# A minibinder on the loops and helices of NrdI

The surface covered by this minibinder consisted of a cluster of largely polar loops and, beside them, a patch mixing leucines with charged side chains. It belonged to NrdI, a class Ib ribonucleotide reductase protein from Mycoplasmatota. The 84-residue binder met it with an extended N-terminal loop and two helices. All structures, and all gains or losses in binding, were computed rather than measured.

Target sequence: MLIVYDSLTGQTKRFASNLGFPSVHIKLYEYTHDKPILLVTRSINFGDIPQTTKTFLDQYHNLVVGVAVSGNKNWGENFGKAGEKIEALYQIPLILKFEGSGFISDRLLVKDWLIKKIGKEE

Starting binder: NPNEVDDQPPLPEAQLERELSDSAKEAATALARIKAAGHATADALRRVIKFAQDTLRLAEGRDDRLSATLRDIISQLEAKLAAN

Predicted complex (target, then binder):
Amino acid sequence: MLIVYDSLTGQTKRFASNLGFPSVHIKLYEYTHDKPILLVTRSINFGDIPQTTKTFLDQYHNLVVGVAVSGNKNWGENFGKAGEKIEALYQIPLILKFEGSGFISDRLLVKDWLIKKIGKEE
Amino acid sequence: NPNEVDDQPPLPEAQLERELSDSAKEAATALARIKAAGHATADALRRVIKFAQDTLRLAEGRDDRLSATLRDIISQLEAKLAAN
């Protein structure tokens, strides 16, 4: 399991780095073998997918088992909407929308999801 | 990308400075790994350059020493891309 994160100012990086798996910035990611990926990305422009995330997913969506996305609850229906768009475009489960670097409970939810997903696929 | 506005509010300045320093270390580590390997694809070089450039945009006007470090890293990466 590898966590690939798209982070500008470190907030999604902190979320990704505390999940207990190896993590790498999306711009520094290098494919070496078919290792399952959890994508942790950010929302832009009131719920849009960052271009860097789109470019990555166009190439590697088959390796991505799930996505967690940051957003801003002040955007109402657009809070973390990038995650819904990713789910629709790439058929990748949206696990969680979070704010900032996420709460401990957010990270526990994602860890539990990954454990069930990995165990279910054995 | 200047047309992409992050939905999350910006970090307090002290936290941003720390994250920019960490990002510069990541860029320096990526450059060191490329040097040790003796090769990198053009795509890999362009991605590290973009990562460092994004970091530099945020560091300019905040941290002159960090900005200078990032410009040096970018210069070395661009030279490797031109030679690739």

Each step mutated the incumbent, the best binder so far, and only mutations judged an improvement were carried forward.

## Step 1: Q8F

Q8, in the binder's loop, lay against target S70 and G100, hydrogen-bonding to the serine and to the glycine's backbone. Relative to the incumbent, Q8F was predicted to bind worse. The variant could not be placed reliably, but phenylalanine's inability to form those bonds offered a likely explanation.

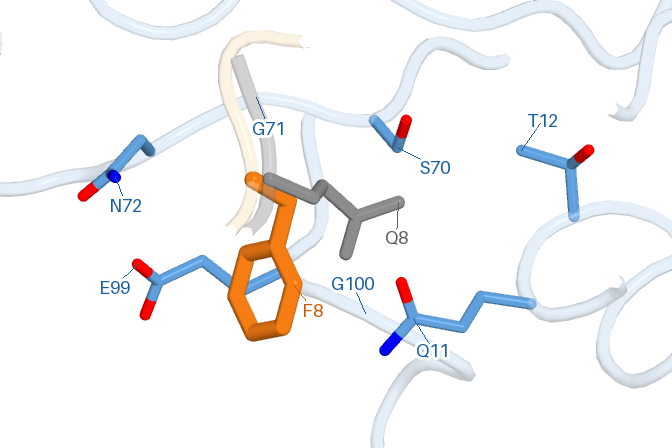
Q8F near target Q11, S70 and G100, with the old side chain gray, the new one orange and target residues blue. In every panel, a dashed line is a polar contact in that particular model; a bond that most other predictions lack is treated as absent in the text.

## Step 2: K50R

K50, on the binder's second helix, rested against target K27. The K50R mutation was expected to spare affinity, and the incumbent stayed. Arginine found no lasting partner, while binder Q8 gained packing and a hydrogen bond with target Q11. The contact between like-charged lysines was perhaps worth little.

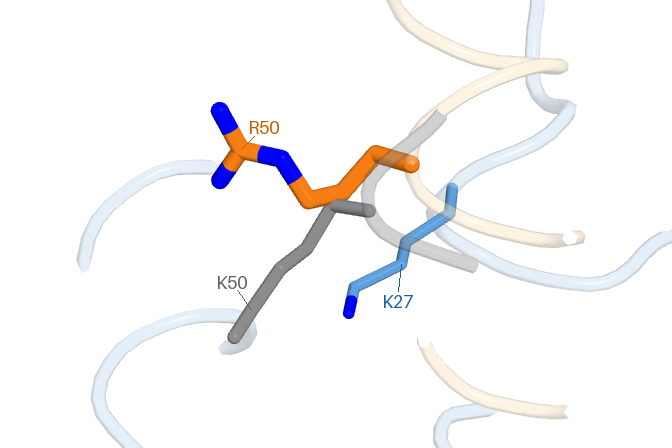
K50R beside target K27.

## Step 3: E4M

Binder loop residue E4 formed a salt bridge with target R42, touched I44 and P50, and hydrogen-bonded to the Q51 backbone. With E4M, computed affinity worsened. No dependable binding geometry emerged. Methionine can supply packing, so the loss plausibly reflected the carboxylate's missing polar interactions.

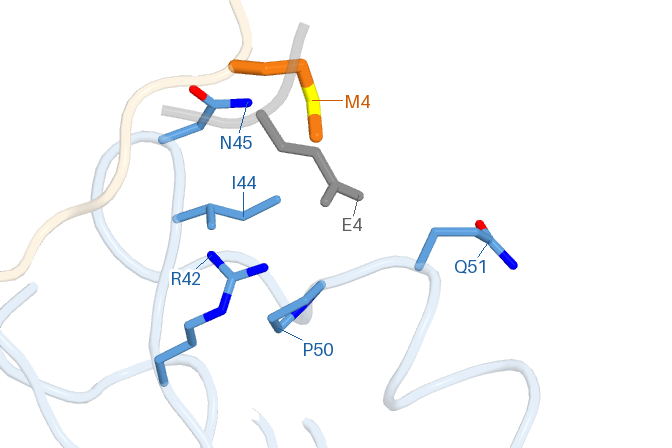
E4M among target R42, I44, P50 and Q51.

## Step 4: E4R

E4R reversed the charge of the same glutamate, the partner of target R42 and Q51. Modelling suggested that it rendered the binder less potent than the incumbent. Its contacts remained uncertain, although arginine, like methionine, could not replace the acid and might also have repelled target R42.

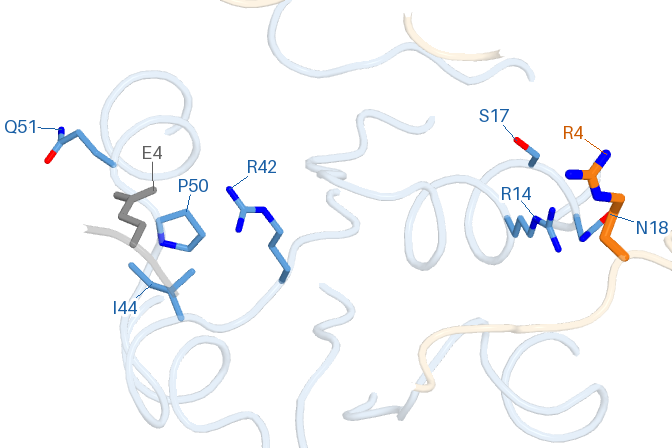
E4R overlaid on the earlier design's pose, with target residues including R14, R42 and Q51.

## Step 5: V5I+D7E

In the binder's loop, V5 hydrogen-bonded through its backbone to target N45. Binder D7 nestled among target S43, I44, F46 and W75. Its side chain bonded to W75 and the backbone of N45, F46 and G47, and its own backbone to S43 and N72.

The prediction for V5I+D7E was reduced binding, with no trustworthy placement. Glutamate's extra methylene may have pushed the carboxylate out of register, but its effect could not be separated from that of V5I.

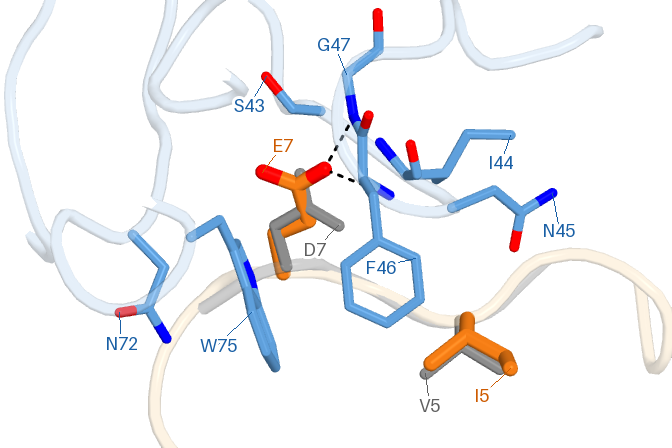
V5I+D7E beside target S43 through G47, N72 and W75.

## Step 6: A44R

A44, on the binder's second helix, only grazed target E30. The A44R variant was predicted to be better able to bind and became the incumbent. Arginine lay against E30 and formed a salt bridge, probably helping because it reached a charge that alanine left unpaired. Elsewhere, binder Q8 gained packing with target Q11, and binder R47 lost its packing with target K27.

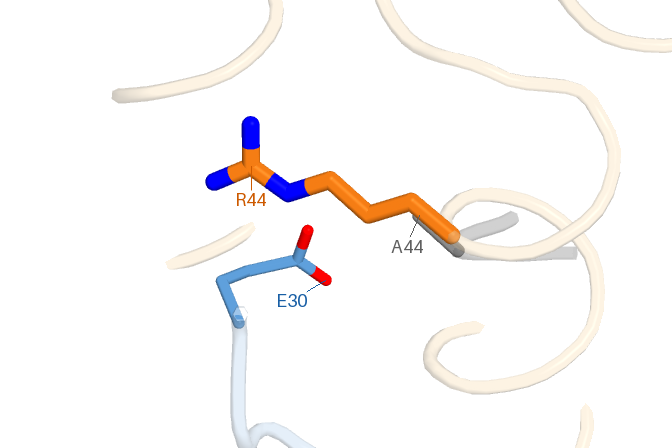
A44R beside target E30.

## Step 7: D7K

D7K replaced the binder aspartate that bonded to target W75 and the backbone from N45 to G47. Relative to the incumbent, it was predicted to bind far worse. The model settled on no reliable arrangement. A run of backbone amides commonly cradles a small anion, and a long cation presumably fitted in neither size nor charge.

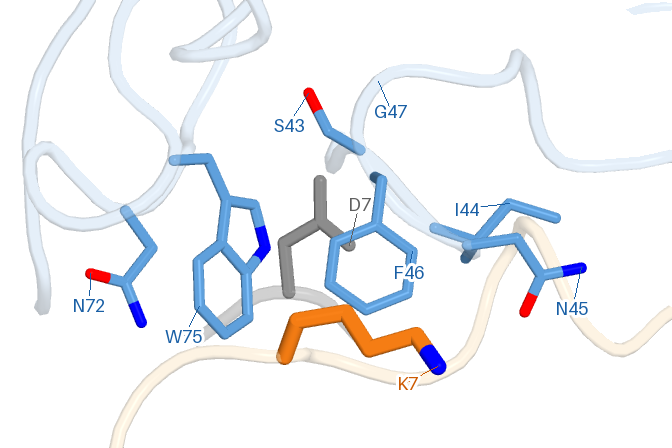
D7K overlaid on the earlier design's pose, with target S43 through G47, N72 and W75.

## Step 8: D7F

The same aspartate also touched the aromatic target residues F46 and W75. The D7F mutation severely compromised predicted affinity, and the complex was too uncertain to yield contacts. Despite its aromatic neighbors, this site apparently required a compact hydrogen-bond acceptor, consistent with the lysine and glutamate variants.

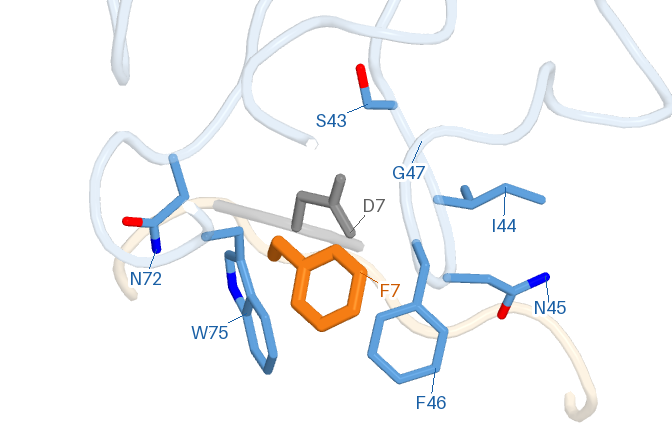
D7F among target S43 through G47, N72 and W75.

## Step 9: F51A

F51, on the binder's second helix, pressed against target H25, K27 and L28. With F51A, computed affinity worsened greatly. The binder's position became uncertain. Removing the ring probably took away a nonpolar anchor that a methyl group could not replace.

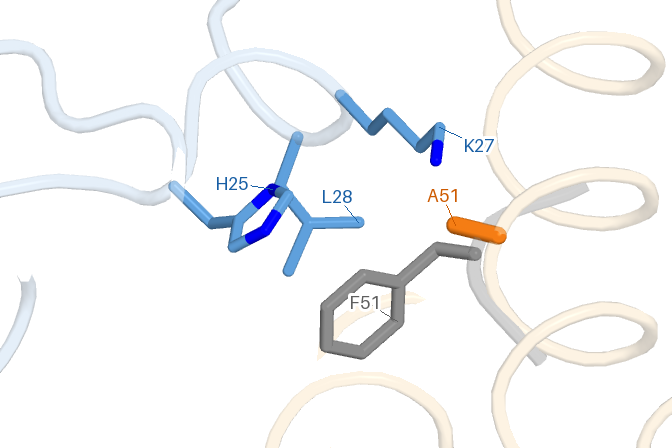
F51A overlaid on the earlier design's pose, with target H25, K27 and L28.

## Step 10: E19N

E19, on the binder's first helix, touched target T9 and G10 and formed a salt bridge with R14. Modelling suggested that E19N rendered the binder far more potent, and it joined A44R in the incumbent.

Asparagine gave up the salt bridge, stayed against target G10 and hydrogen-bonded to the T9 backbone. Binder D7 also gained a hydrogen bond to target S43, and binder P9 met target E99. A short amide gripping the backbone may have seated the binder better than a flexible ion pair had.

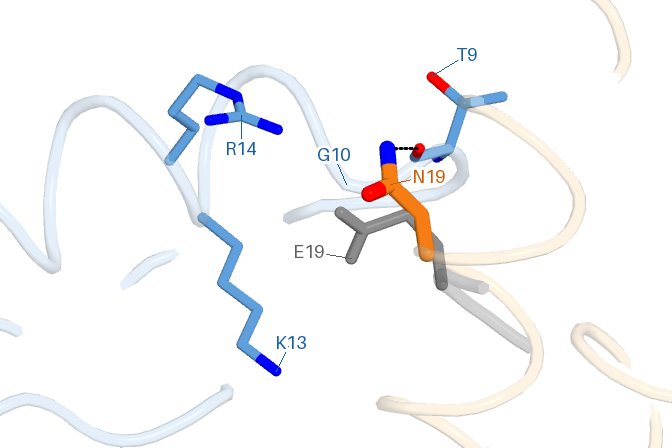
E19N near target T9, G10, K13 and R14.

## Step 11: E4H+D54Q

Binder E4 still engaged target R42, I44 and Q51, while D54, on the binder's second helix, formed a salt bridge with target K27. The prediction for E4H+D54Q was reduced binding.

Histidine retained only the contact with target I44. Glutamine touched target L8 and hydrogen-bonded to K27 and the S7 backbone. Binder D6 also met target L8, but binder N3 lost its bond to target N45. The new contacts seemingly failed to repay the lost salt bridges, though neither mutation could be blamed alone.

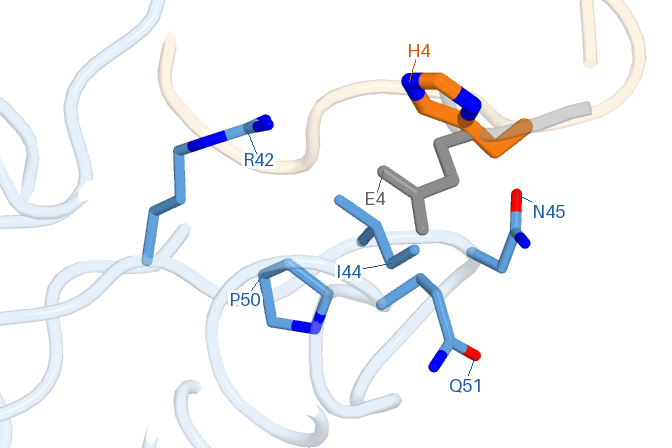
E4H among target R42, I44, N45, P50 and Q51.

## Step 12: E26L+K50S

E26, on the binder's first helix, hydrogen-bonded to target Y5 and formed a salt bridge with K13. Binder K50 still leaned on target K27. The E26L+K50S variant was expected to be better able to bind, and both mutations entered the incumbent.

Leucine exchanged the polar bonds for packing against target K13, while serine both touched and hydrogen-bonded to target K27. Covering lysine's hydrocarbon stem and relieving like-charge repulsion were both plausible benefits, but their shares were unresolved.

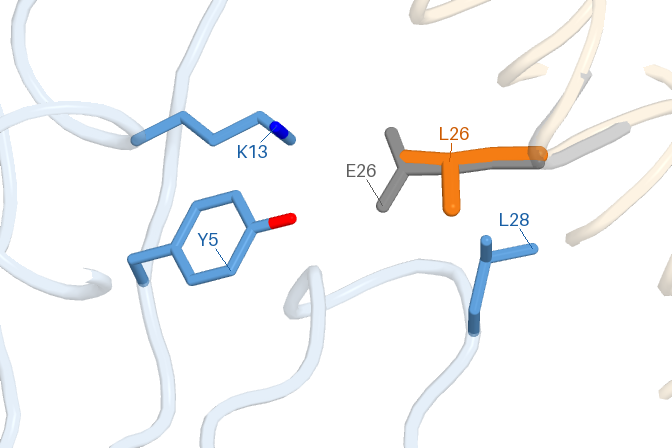
E26L near target Y5, K13 and L28.

## Step 13: F51Y+D54P

Binder F51 covered target H25, K27 and L28, and binder D54 now touched target L8 besides pairing with K27. Relative to the incumbent, F51Y+D54P was predicted to bind far worse.

Tyrosine kept the ring's partners, whereas proline lost the salt bridge and scarcely reached target L8. Binder Q8 and P9 also shed some packing, although binder N19 gained some. Proline, which disrupts helices, was the likelier cause, but a cost from tyrosine's hydroxyl could not be excluded.

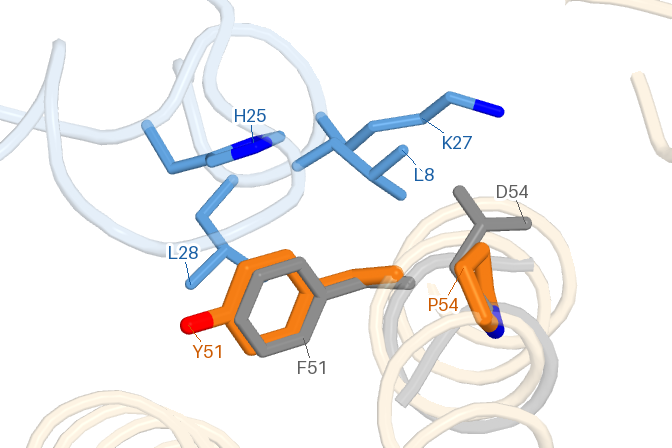
F51Y+D54P beside target L8, H25, K27 and L28.

## Step 14: Q8S+D54Y

Binder Q8 by now touched target Q11, R42 and S70 and hydrogen-bonded to T12, S70 and the G100 backbone. Binder D54 engaged target L8 and K27. Together, Q8S+D54Y severely compromised modelled affinity.

Serine merely brushed target Q11, S70 and N72, tyrosine lay against target K27 without a salt bridge, and binder P9 parted from target G100. Lost reach at one position, lost charge at the other, or both could have been responsible.

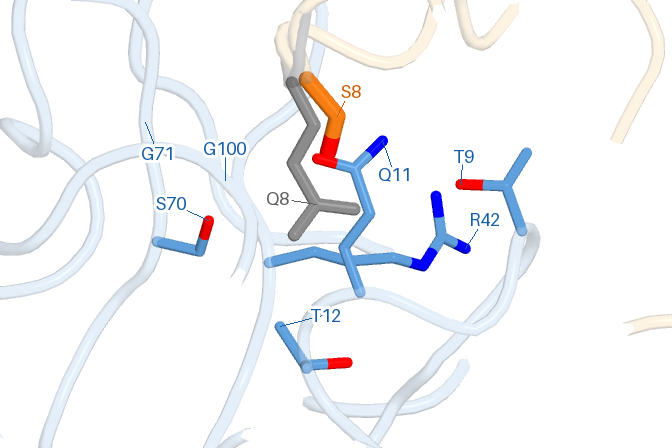
Q8S near target Q11, T12, R42, S70 and G100.

## Step 15: D6E+P9A

In the binder's loop, D6 formed a salt bridge with target R42. Binder P9 touched target E99 and G100 and bonded through its backbone to Q11. With D6E+P9A, computed affinity was roughly maintained, and the incumbent stayed.

Glutamate preserved the bridge and added packing with target L8 and R42, while alanine kept only the backbone bond. Binder Q8 lost contact with target T12 and R42. The gains and losses may have cancelled, or each may have mattered little.

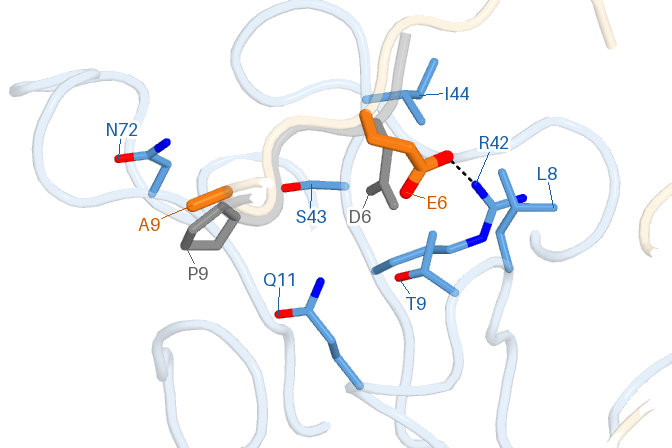
D6E+P9A near target L8, Q11 and R42.

## Step 16: A37S

A37, on the binder's first helix, had no persistent target partner. Modelling suggested that A37S left the binder about equally potent, so it was not retained. Serine likewise made no stable contact, which probably explained the tolerance, although binder P9 lost its packing with target G100.

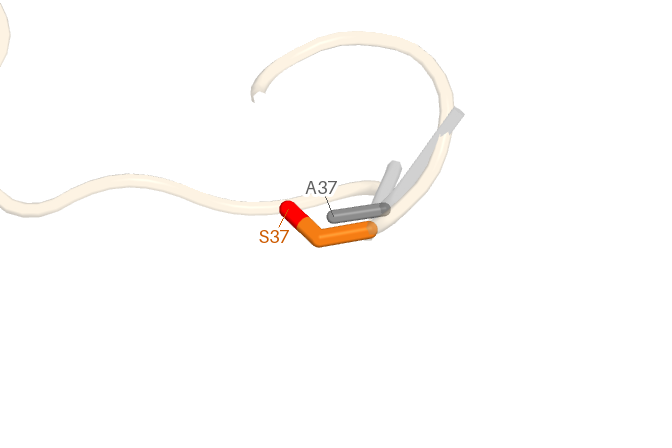
A37S, with no target residue close enough to draw.

## What the target favored

The best design carried E19N+E26L+A44R+K50S. It was predicted to bind far better than the start, and its interface was modelled with confidence.

Final binder: NPNEVDDQPPLPEAQLERNLSDSAKLAATALARIKAAGHATADRLRRVISFAQDTLRLAEGRDDRLSATLRDIISQLEAKLAAN

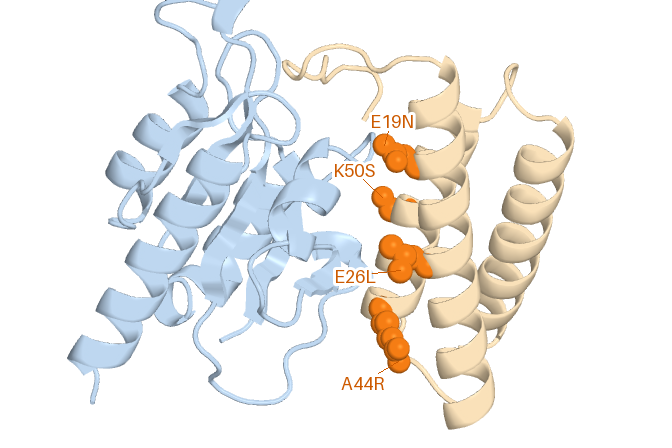
The final complex, with the target pale blue, the binder pale orange and side chains that differ from the start as orange spheres.

In the binder's loop, the predictions favored closely fitted polar groups: a short carboxylate at D7 for the target backbone from N45 to G47, and a long amide at Q8 for target S70 and G100. Glutamate remained preferred at binder position 4, although in the final model the salt bridge to target R42 came only from binder D6, where either acid appeared acceptable.

On the binder's helices, the predictions favored an aromatic ring at 51 against target H25, K27 and L28, a small neutral amide at 19 for the target T9 backbone, and arginine at 44 opposite target E30. Leucine at 26 and serine at 50 were favored as a pair. An acid at 54 seemed to suit target K27, though it was never mutated alone.

The predictions weighed most clearly against a cation or bulky ring at binder position 7 and against removing the ring at 51. They also discouraged replacing binder E4 or Q8 and, less certainly, placing proline within the second helix.